# What Does This Bacterial Cytoskeletal Surface Ask of a Nanobody?

The target is a polymer-forming cytoskeletal protein from Bacteria, possibly shown here as a single domain. The binder is a nanobody of 118 residues.

Target sequence: MRTGFSGSEETLLGRGAEFNGTLTFKDSVRIEGKLTGEISSDGTLIIGEGGEVQAEIKVDTVIIQGRLVGNVQAKSAVELHATGFLKGNVTTVSLNIHKGAIFNGTSSMPEGPITAQPPVQTSTLPDL

Starting nanobody sequence: QVQLVESGGGLVQAGGSLRLSCVVSGSVSRVDATGWYRQAPGKQRELVAAIYGKDVIIYVDSVKGRFTISKDNAKKTVYLQMNSLKPEDTADYFCNLKYRDGGEYEVWGQGTQVTVSS

Predicted structure:
Amino acid sequence: MRTGFSGSEETLLGRGAEFNGTLTFKDSVRIEGKLTGEISSDGTLIIGEGGEVQAEIKVDTVIIQGRLVGNVQAKSAVELHATGFLKGNVTTVSLNIHKGAIFNGTSSMPEGPITAQPPVQTSTLPDL
Amino acid sequence: QVQLVESGGGLVQAGGSLRLSCVVSGSVSRVDATGWYRQAPGKQRELVAAIYGKDVIIYVDSVKGRFTISKDNAKKTVYLQMNSLKPEDTADYFCNLKYRDGGEYEVWGQGTQVTVSS
């Protein structure tokens, strides 16, 4: 995977980087620097331990090991890891908060599964 | 030696469009980022838009929705399509390339002037 002018296959916004604006990407990006503004993608955002992001987030999946301040809309998942800090409101179908993480905000989930909520499923117990 | 040559600047009325081009000459090993910066008289140079790695794109808020950065890898050319231009977009526009070749390097073009009249 030689990159030449086409650019590196893996993308890291490293420490020392500081941006104010809108970030978009297709597959994934890891941020270990500072970003203020907006992040929009159908892919995966990783905020690494050095990352400091103050942004409105619209992604498929976000993994937070660093610091995020802002509102998050994640279609598939938000994973807040042990070193992670999140301040803001979260909308997602899956929120996983690891032991040691700090979450200061609200969470909401779409009502997609309410019609699929099984009634009491004790029928999986065998009858004897 | 890597050189950047910008073109496409000029005088345009407000609401108009321009397309800037930046041709990269020389051998580049590993491009980390490429983009466009601008500098108005008496101000510091500021980011306008950049492509990091293969396809991670950043825009400053003042140009979002109006400007589009792209690149053609075969031509080693970076473009900035500027639509709905405003007088505050008047500046000298510079192409930038960050790359690796045994070390980390940053190179700038000479600049191309964009003037937006009201």

Residues are counted one by one along each chain, not by an antibody numbering scheme.

The site poses a mixed chemical problem. Target strands present greasy side chains (L13, F19, L23, F25, V29) among polar threonines (T11, T22, T24), with charged residues such as R15, K26, D27 and E38 nearby. A binder has to cover the grease, satisfy the strand backbone and place its charges with care. The starting design approaches mainly through CDR2, its second binding loop: Y52, V56 and I58 lie against greasy residues, while the backbones of I57 and Y59 hydrogen-bond with T24 and T22.

Every structure and every binding outcome below comes from computer prediction, not from a laboratory measurement. Each design is compared with the reference, meaning the best design so far, which at first is the starting nanobody.

## S29L and V31M

Q: Consider S29L and V31M together, both in CDR1. In the reference, neither S29 nor V31 holds a steady contact with the target. Does the pair raise, lower, or preserve binding to the target?

A: It lowers predicted binding, so the reference stays as it is. The model finds no pose for this design that it can trust, so any new contacts are unknown. Since the old residues touch nothing steadily, the contacts don't explain the drop, and the two mutations can't be told apart.

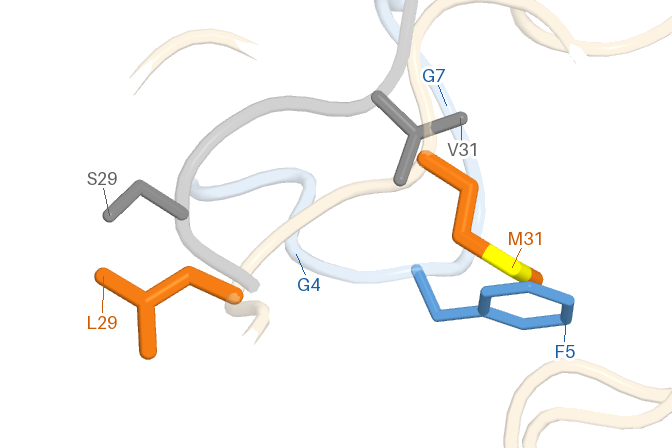
Close-up of S29L and V31M, with the old side chains gray, the new ones orange and target residues G4, F5 and G7 blue, the variant laid onto the earlier design's pose. Dashes in these pictures mark polar contacts in a single prediction; the text follows the consensus of the predictions, so the two can differ.

## I58T

Q: I58 sits in CDR2 and lies against the target's F19 and L23. Is I58T tolerated without loss of affinity?

A: No, much of the predicted affinity is lost, and the reference is kept. The new design has no reliable modelled pose. A likely reason is that threonine is smaller and more polar than isoleucine, so it offers less grease to F19 and L23.

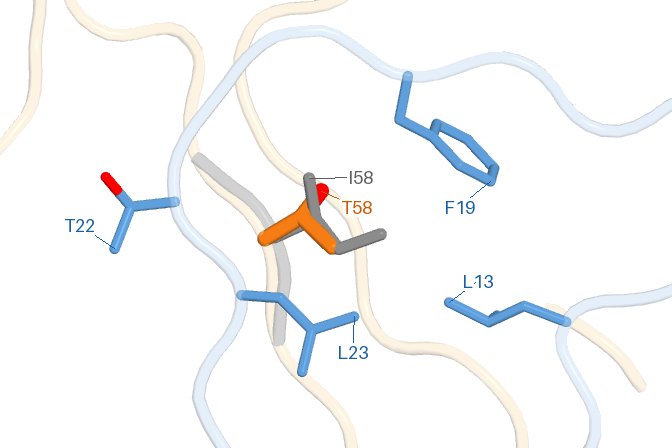
Close-up of I58T near target residues L13, F19, T22 and L23, the variant laid onto the earlier design's pose.

## I58D and Y105H

Q: Here I58, the CDR2 residue against F19 and L23, changes along with Y105, a CDR3 residue with no steady target contact. Statement: I58D with Y105H would impair recognition of the target. True?

A: True, recognition is predicted to be heavily impaired, and the reference doesn't change. Again the model can't settle on a pose. A negative charge facing greasy residues is a plausible cause, but Y105H comes along with it, so the blame can't be assigned firmly.

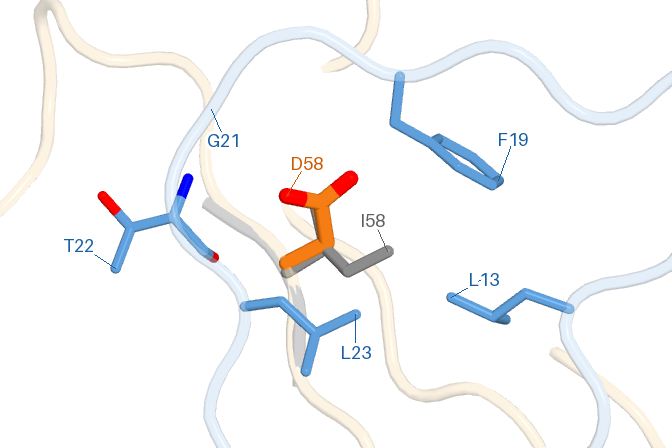
Close-up of I58D near target residues L13, F19, G21, T22 and L23, the variant laid onto the earlier design's pose.

## D55W

Q: D55, in CDR2, rests against the target's K26 but also lies close to D27, which carries the same negative charge. Would ordering D55W give me a better binder than I have now?

A: No, a worse binder is expected, and the reference stands. The position of W55 isn't predicted with confidence. Tryptophan removes the like-charge clash with D27, but it also removes the negative charge next to K26, and that loss may matter more.

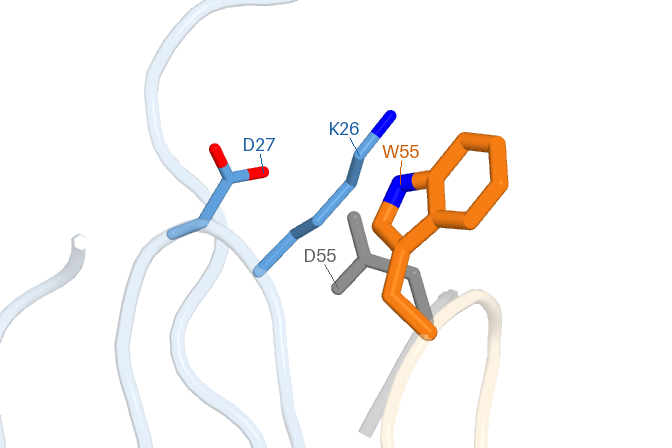
Close-up of D55W near target residues K26 and D27.

## V28Q and K54L

Q: Consider V28Q in CDR1 with K54L in CDR2. V28 has no steady target contact, and K54 only grazes T11. Does the pair raise, lower, or preserve binding to the target?

A: It lowers predicted binding, and neither mutation is carried forward. The modelled pose is too uncertain to read new contacts from. The old contacts are too slight to account for the result, and nothing here separates one mutation from the other.

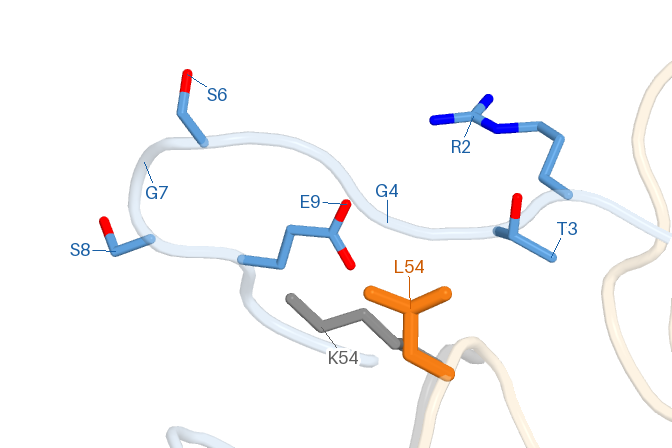
Close-up of K54L near target residues R2, T3, G4, S6, G7, S8 and E9.

## I58R

Q: The reference still has I58 against F19 and L23. Is I58R tolerated without loss of affinity?

A: No, the predicted loss is large, and I58 remains. The model gives no dependable placement for R58. Arginine is long and positively charged, which probably suits this greasy contact poorly. Threonine, which is small and uncharged, also fares badly here, so charge alone isn't the whole story.

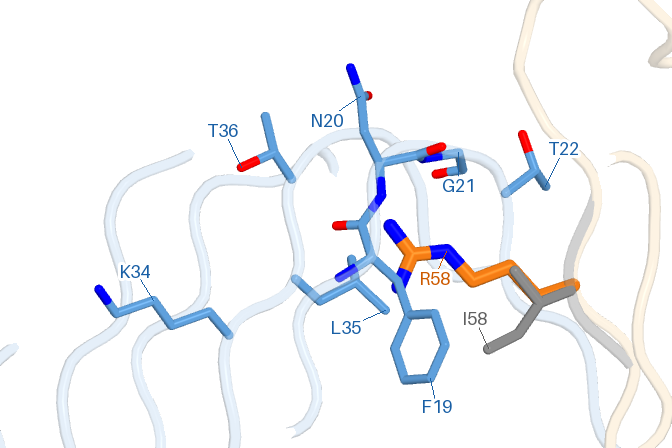
Close-up of I58R near target residues F19, N20, G21, T22, K34, L35 and T36, the variant laid onto the earlier design's pose.

## Y52R

Q: Y52, in CDR2, places its aromatic ring against the target's L13 and F19. Statement: Y52R would impair recognition of the target. True?

A: True, recognition is predicted to be badly impaired, so the reference keeps Y52. No trustworthy pose emerges for the new design. The likely reason is that arginine swaps an aromatic ring for a charged chain beside two greasy residues.

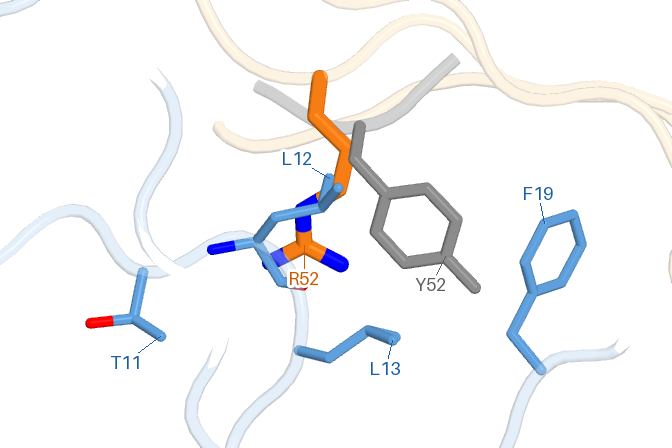
Close-up of Y52R near target residues T11, L12, L13 and F19.

## G53R

Q: G53, in CDR2, has no side chain and just brushes T11. Would ordering G53R give me a better binder than I have now?

A: No, a much worse binder is predicted, and G53 is retained. The contacts of R53 can't be read, because its pose is uncertain. Arginine adds both bulk and positive charge where there was neither; either could be at fault, and this design doesn't say which.

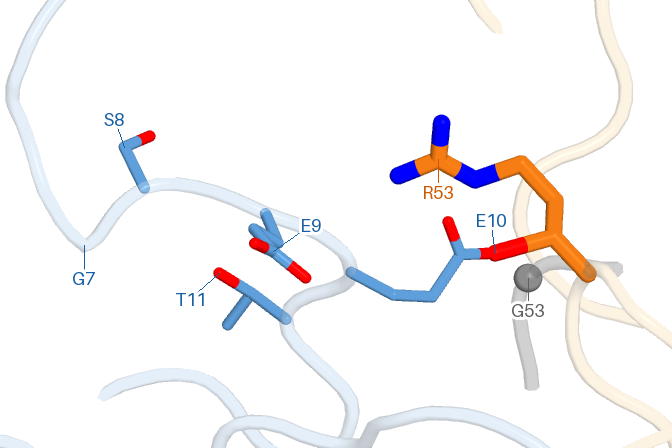
Close-up of G53R near target residues G7, S8, E9, E10 and T11.

## Y59F

Q: Consider Y59F in CDR2. The backbone of Y59 hydrogen-bonds with the backbone of T22. Does the mutation raise, lower, or preserve binding to the target?

A: It raises predicted binding, and Y59F enters the reference. The backbone bond with T22 remains, and the ring of F59 now packs against T22. Nearby, the binder's D61 gains a hydrogen bond to T22, while K64 loses its packing there. Losing the hydroxyl makes the ring less polar, which may favor the new packing.

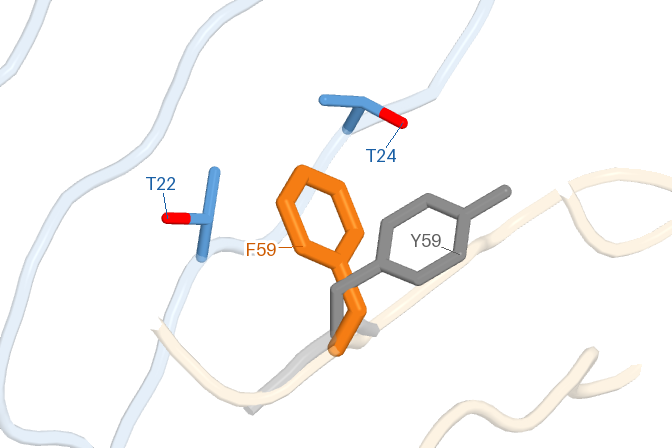
Close-up of Y59F near target residues T22 and T24.

## Y52N and V56R

Q: In the reference, now with F59, Y52 lies against L13 and F19, while V56, also in CDR2, covers T11, L23, F25 and V29. Is the pair Y52N and V56R tolerated without loss of affinity?

A: No, most of the predicted affinity goes, and both mutations are dropped. The model has no firm pose to offer. Two greasy contacts are replaced by polar or charged side chains at once, a likely cause, though the share of each is unknown.

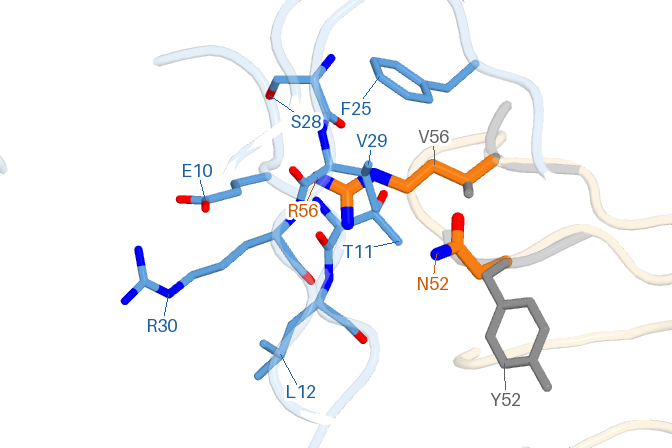
Close-up of Y52N and V56R near target residues E10, T11, L12, F25, S28, V29 and R30, the variant laid onto the earlier design's pose.

## D32E and I57V

Q: D32, in CDR1, has no steady target contact, and I57, in CDR2, hydrogen-bonds with T24 backbone to backbone. Statement: D32E with I57V would impair recognition of the target. True?

A: Not true; recognition is predicted to hold steady. With no gain, the reference is unchanged. V57 keeps the backbone bond with T24, E32 still makes no steady contact, and the binder's K54 now packs against E9. Valine is a close, slightly smaller relative of isoleucine, which fits the small effect.

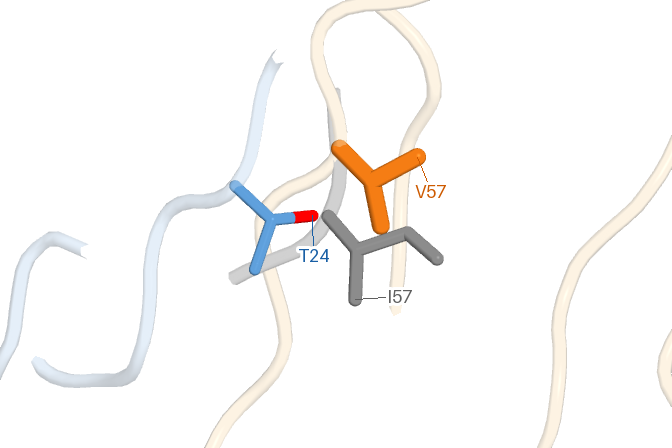
Close-up of I57V near target residue T24.

## D32E and E104L

Q: Neither D32 in CDR1 nor E104 in CDR3 steadily touches the target. Would ordering D32E with E104L give me a better binder than I have now?

A: No, an equivalent binder is expected, and the reference stays put. Both new side chains remain without steady contacts. K54 again packs against E9, but this brings no predicted benefit.

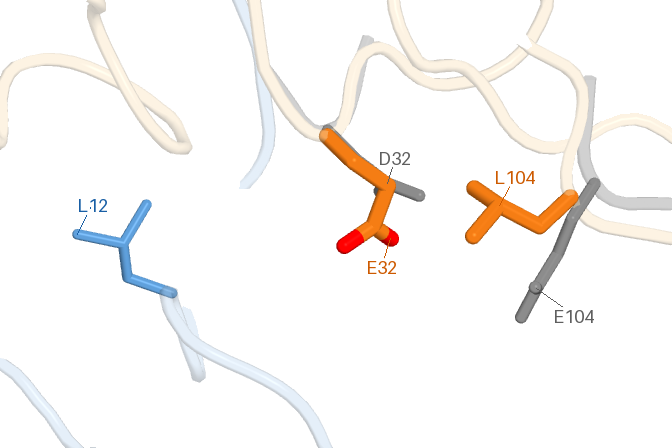
Close-up of D32E and E104L near target residue L12, the old binder laid onto the new pose.

## G53D and I57V

Q: Consider G53D with I57V, both in CDR2. G53 just brushes T11, and the backbone of I57 bonds with that of T24. Does the pair raise, lower, or preserve binding to the target?

A: It raises predicted binding, and both mutations join F59 in the reference. D53 makes only light touches on G7, S8 and T11, while V57 keeps the T24 bond. Elsewhere, A50 now packs on F19 and Y52 on T11, though V56 gives up L23. The extra packing may explain the gain, but the pair leaves each mutation's share open.

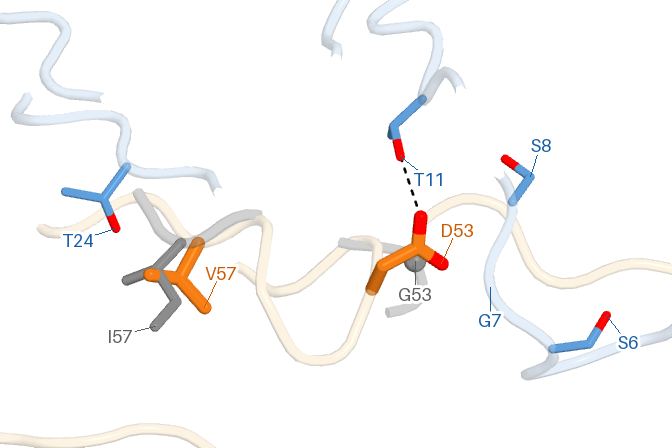
Close-up of G53D and I57V near target residues S6, G7, S8, T11 and T24.

## F59Y and E104L

Q: F59 bonds with T22 through its backbone, and E104 has no steady target contact. F59Y restores the starting residue. Is it tolerated, together with E104L, without loss of affinity?

A: Yes, and predicted affinity improves by a large margin, so both mutations enter the reference. Y59 keeps the backbone bond. L104 packs on G16, and the binder's R100 packs on G14 and hydrogen-bonds to the backbone of R15. These new CDR3 contacts plausibly help, but neither mutation is tested alone on this background.

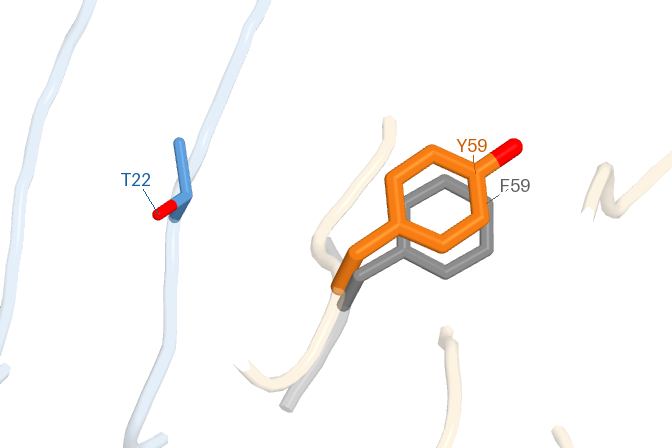
Close-up of F59Y near target residue T22.

## A33S and I58D

Q: A33, in CDR1, skims F19, while I58 now packs on F19, G21 and L23. Statement: A33S with I58D would impair recognition of the target. True?

A: True, recognition is predicted to suffer severely, and the reference is left alone. The pose can't be modelled with confidence. A charged side chain in I58's greasy setting is the likelier problem, though A33S isn't tested separately.

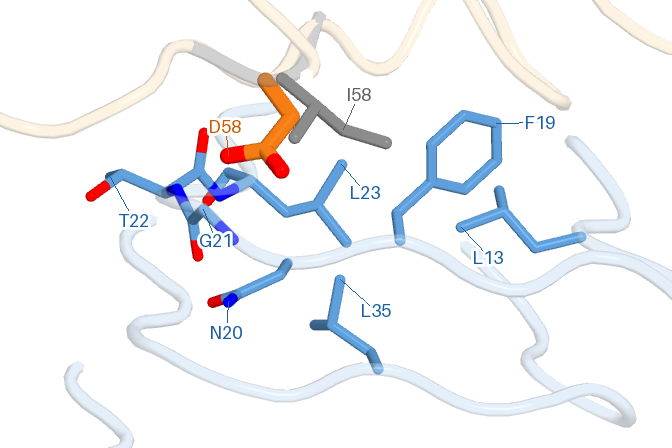
Close-up of I58D near target residues L13, F19, N20, G21, T22, L23 and L35, the variant laid onto the earlier design's pose.

## The best design overall

Q: Which design leads, and how does it differ from the start?

A: The design made by F59Y and E104L leads, and it is predicted to bind far better than the starting nanobody. It carries G53D, I57V and E104L; position 59 is tyrosine again. Its modelled interface is confident.

Final design sequence: QVQLVESGGGLVQAGGSLRLSCVVSGSVSRVDATGWYRQAPGKQRELVAAIYDKDVVIYVDSVKGRFTISKDNAKKTVYLQMNSLKPEDTADYFCNLKYRDGGLYEVWGQGTQVTVSS

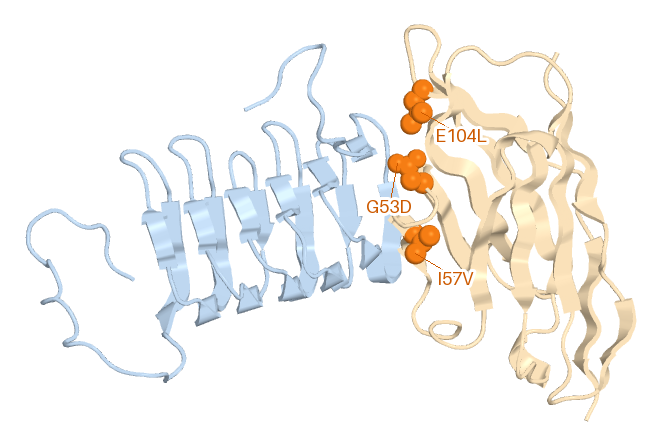
The whole final complex, with the target pale blue, the binder pale orange and the side chains that differ from the start shown as orange spheres.

## What this target wants from a binder

Q: Which positions carry the interface, and what does each need?

A: The predictions favor a greasy CDR2 face. Position 58 wants isoleucine against F19 and L23: threonine and arginine each fail alone, and aspartate fails in both pairs that contain it. Position 52 wants tyrosine's ring by L13 and F19. Position 56 seems to want a greasy residue such as valine, though its only mutation comes paired with Y52N.

Positions 57 and 59 meet the target strand through their backbones. Valine or isoleucine serves at 57, and tyrosine or phenylalanine at 59, where the better choice may depend on the rest of the design. At the edges, D55 beside K26 is worth keeping, and K64 forms a salt bridge with E38, although K64 is never mutated. In CDR3, R100 and L104 reach the loop around G14, R15 and G16. Yet E104L brings no gain when paired with D32E, so its value appears to depend on context.

Q: What should be avoided?

A: The predictions speak against charged or more polar side chains at 52 and 58, and against arginine at 53, where aspartate is accepted alongside I57V. CDR1 calls for caution too: S29L with V31M, and V28Q with K54L, both lower predicted binding for reasons the contacts don't reveal.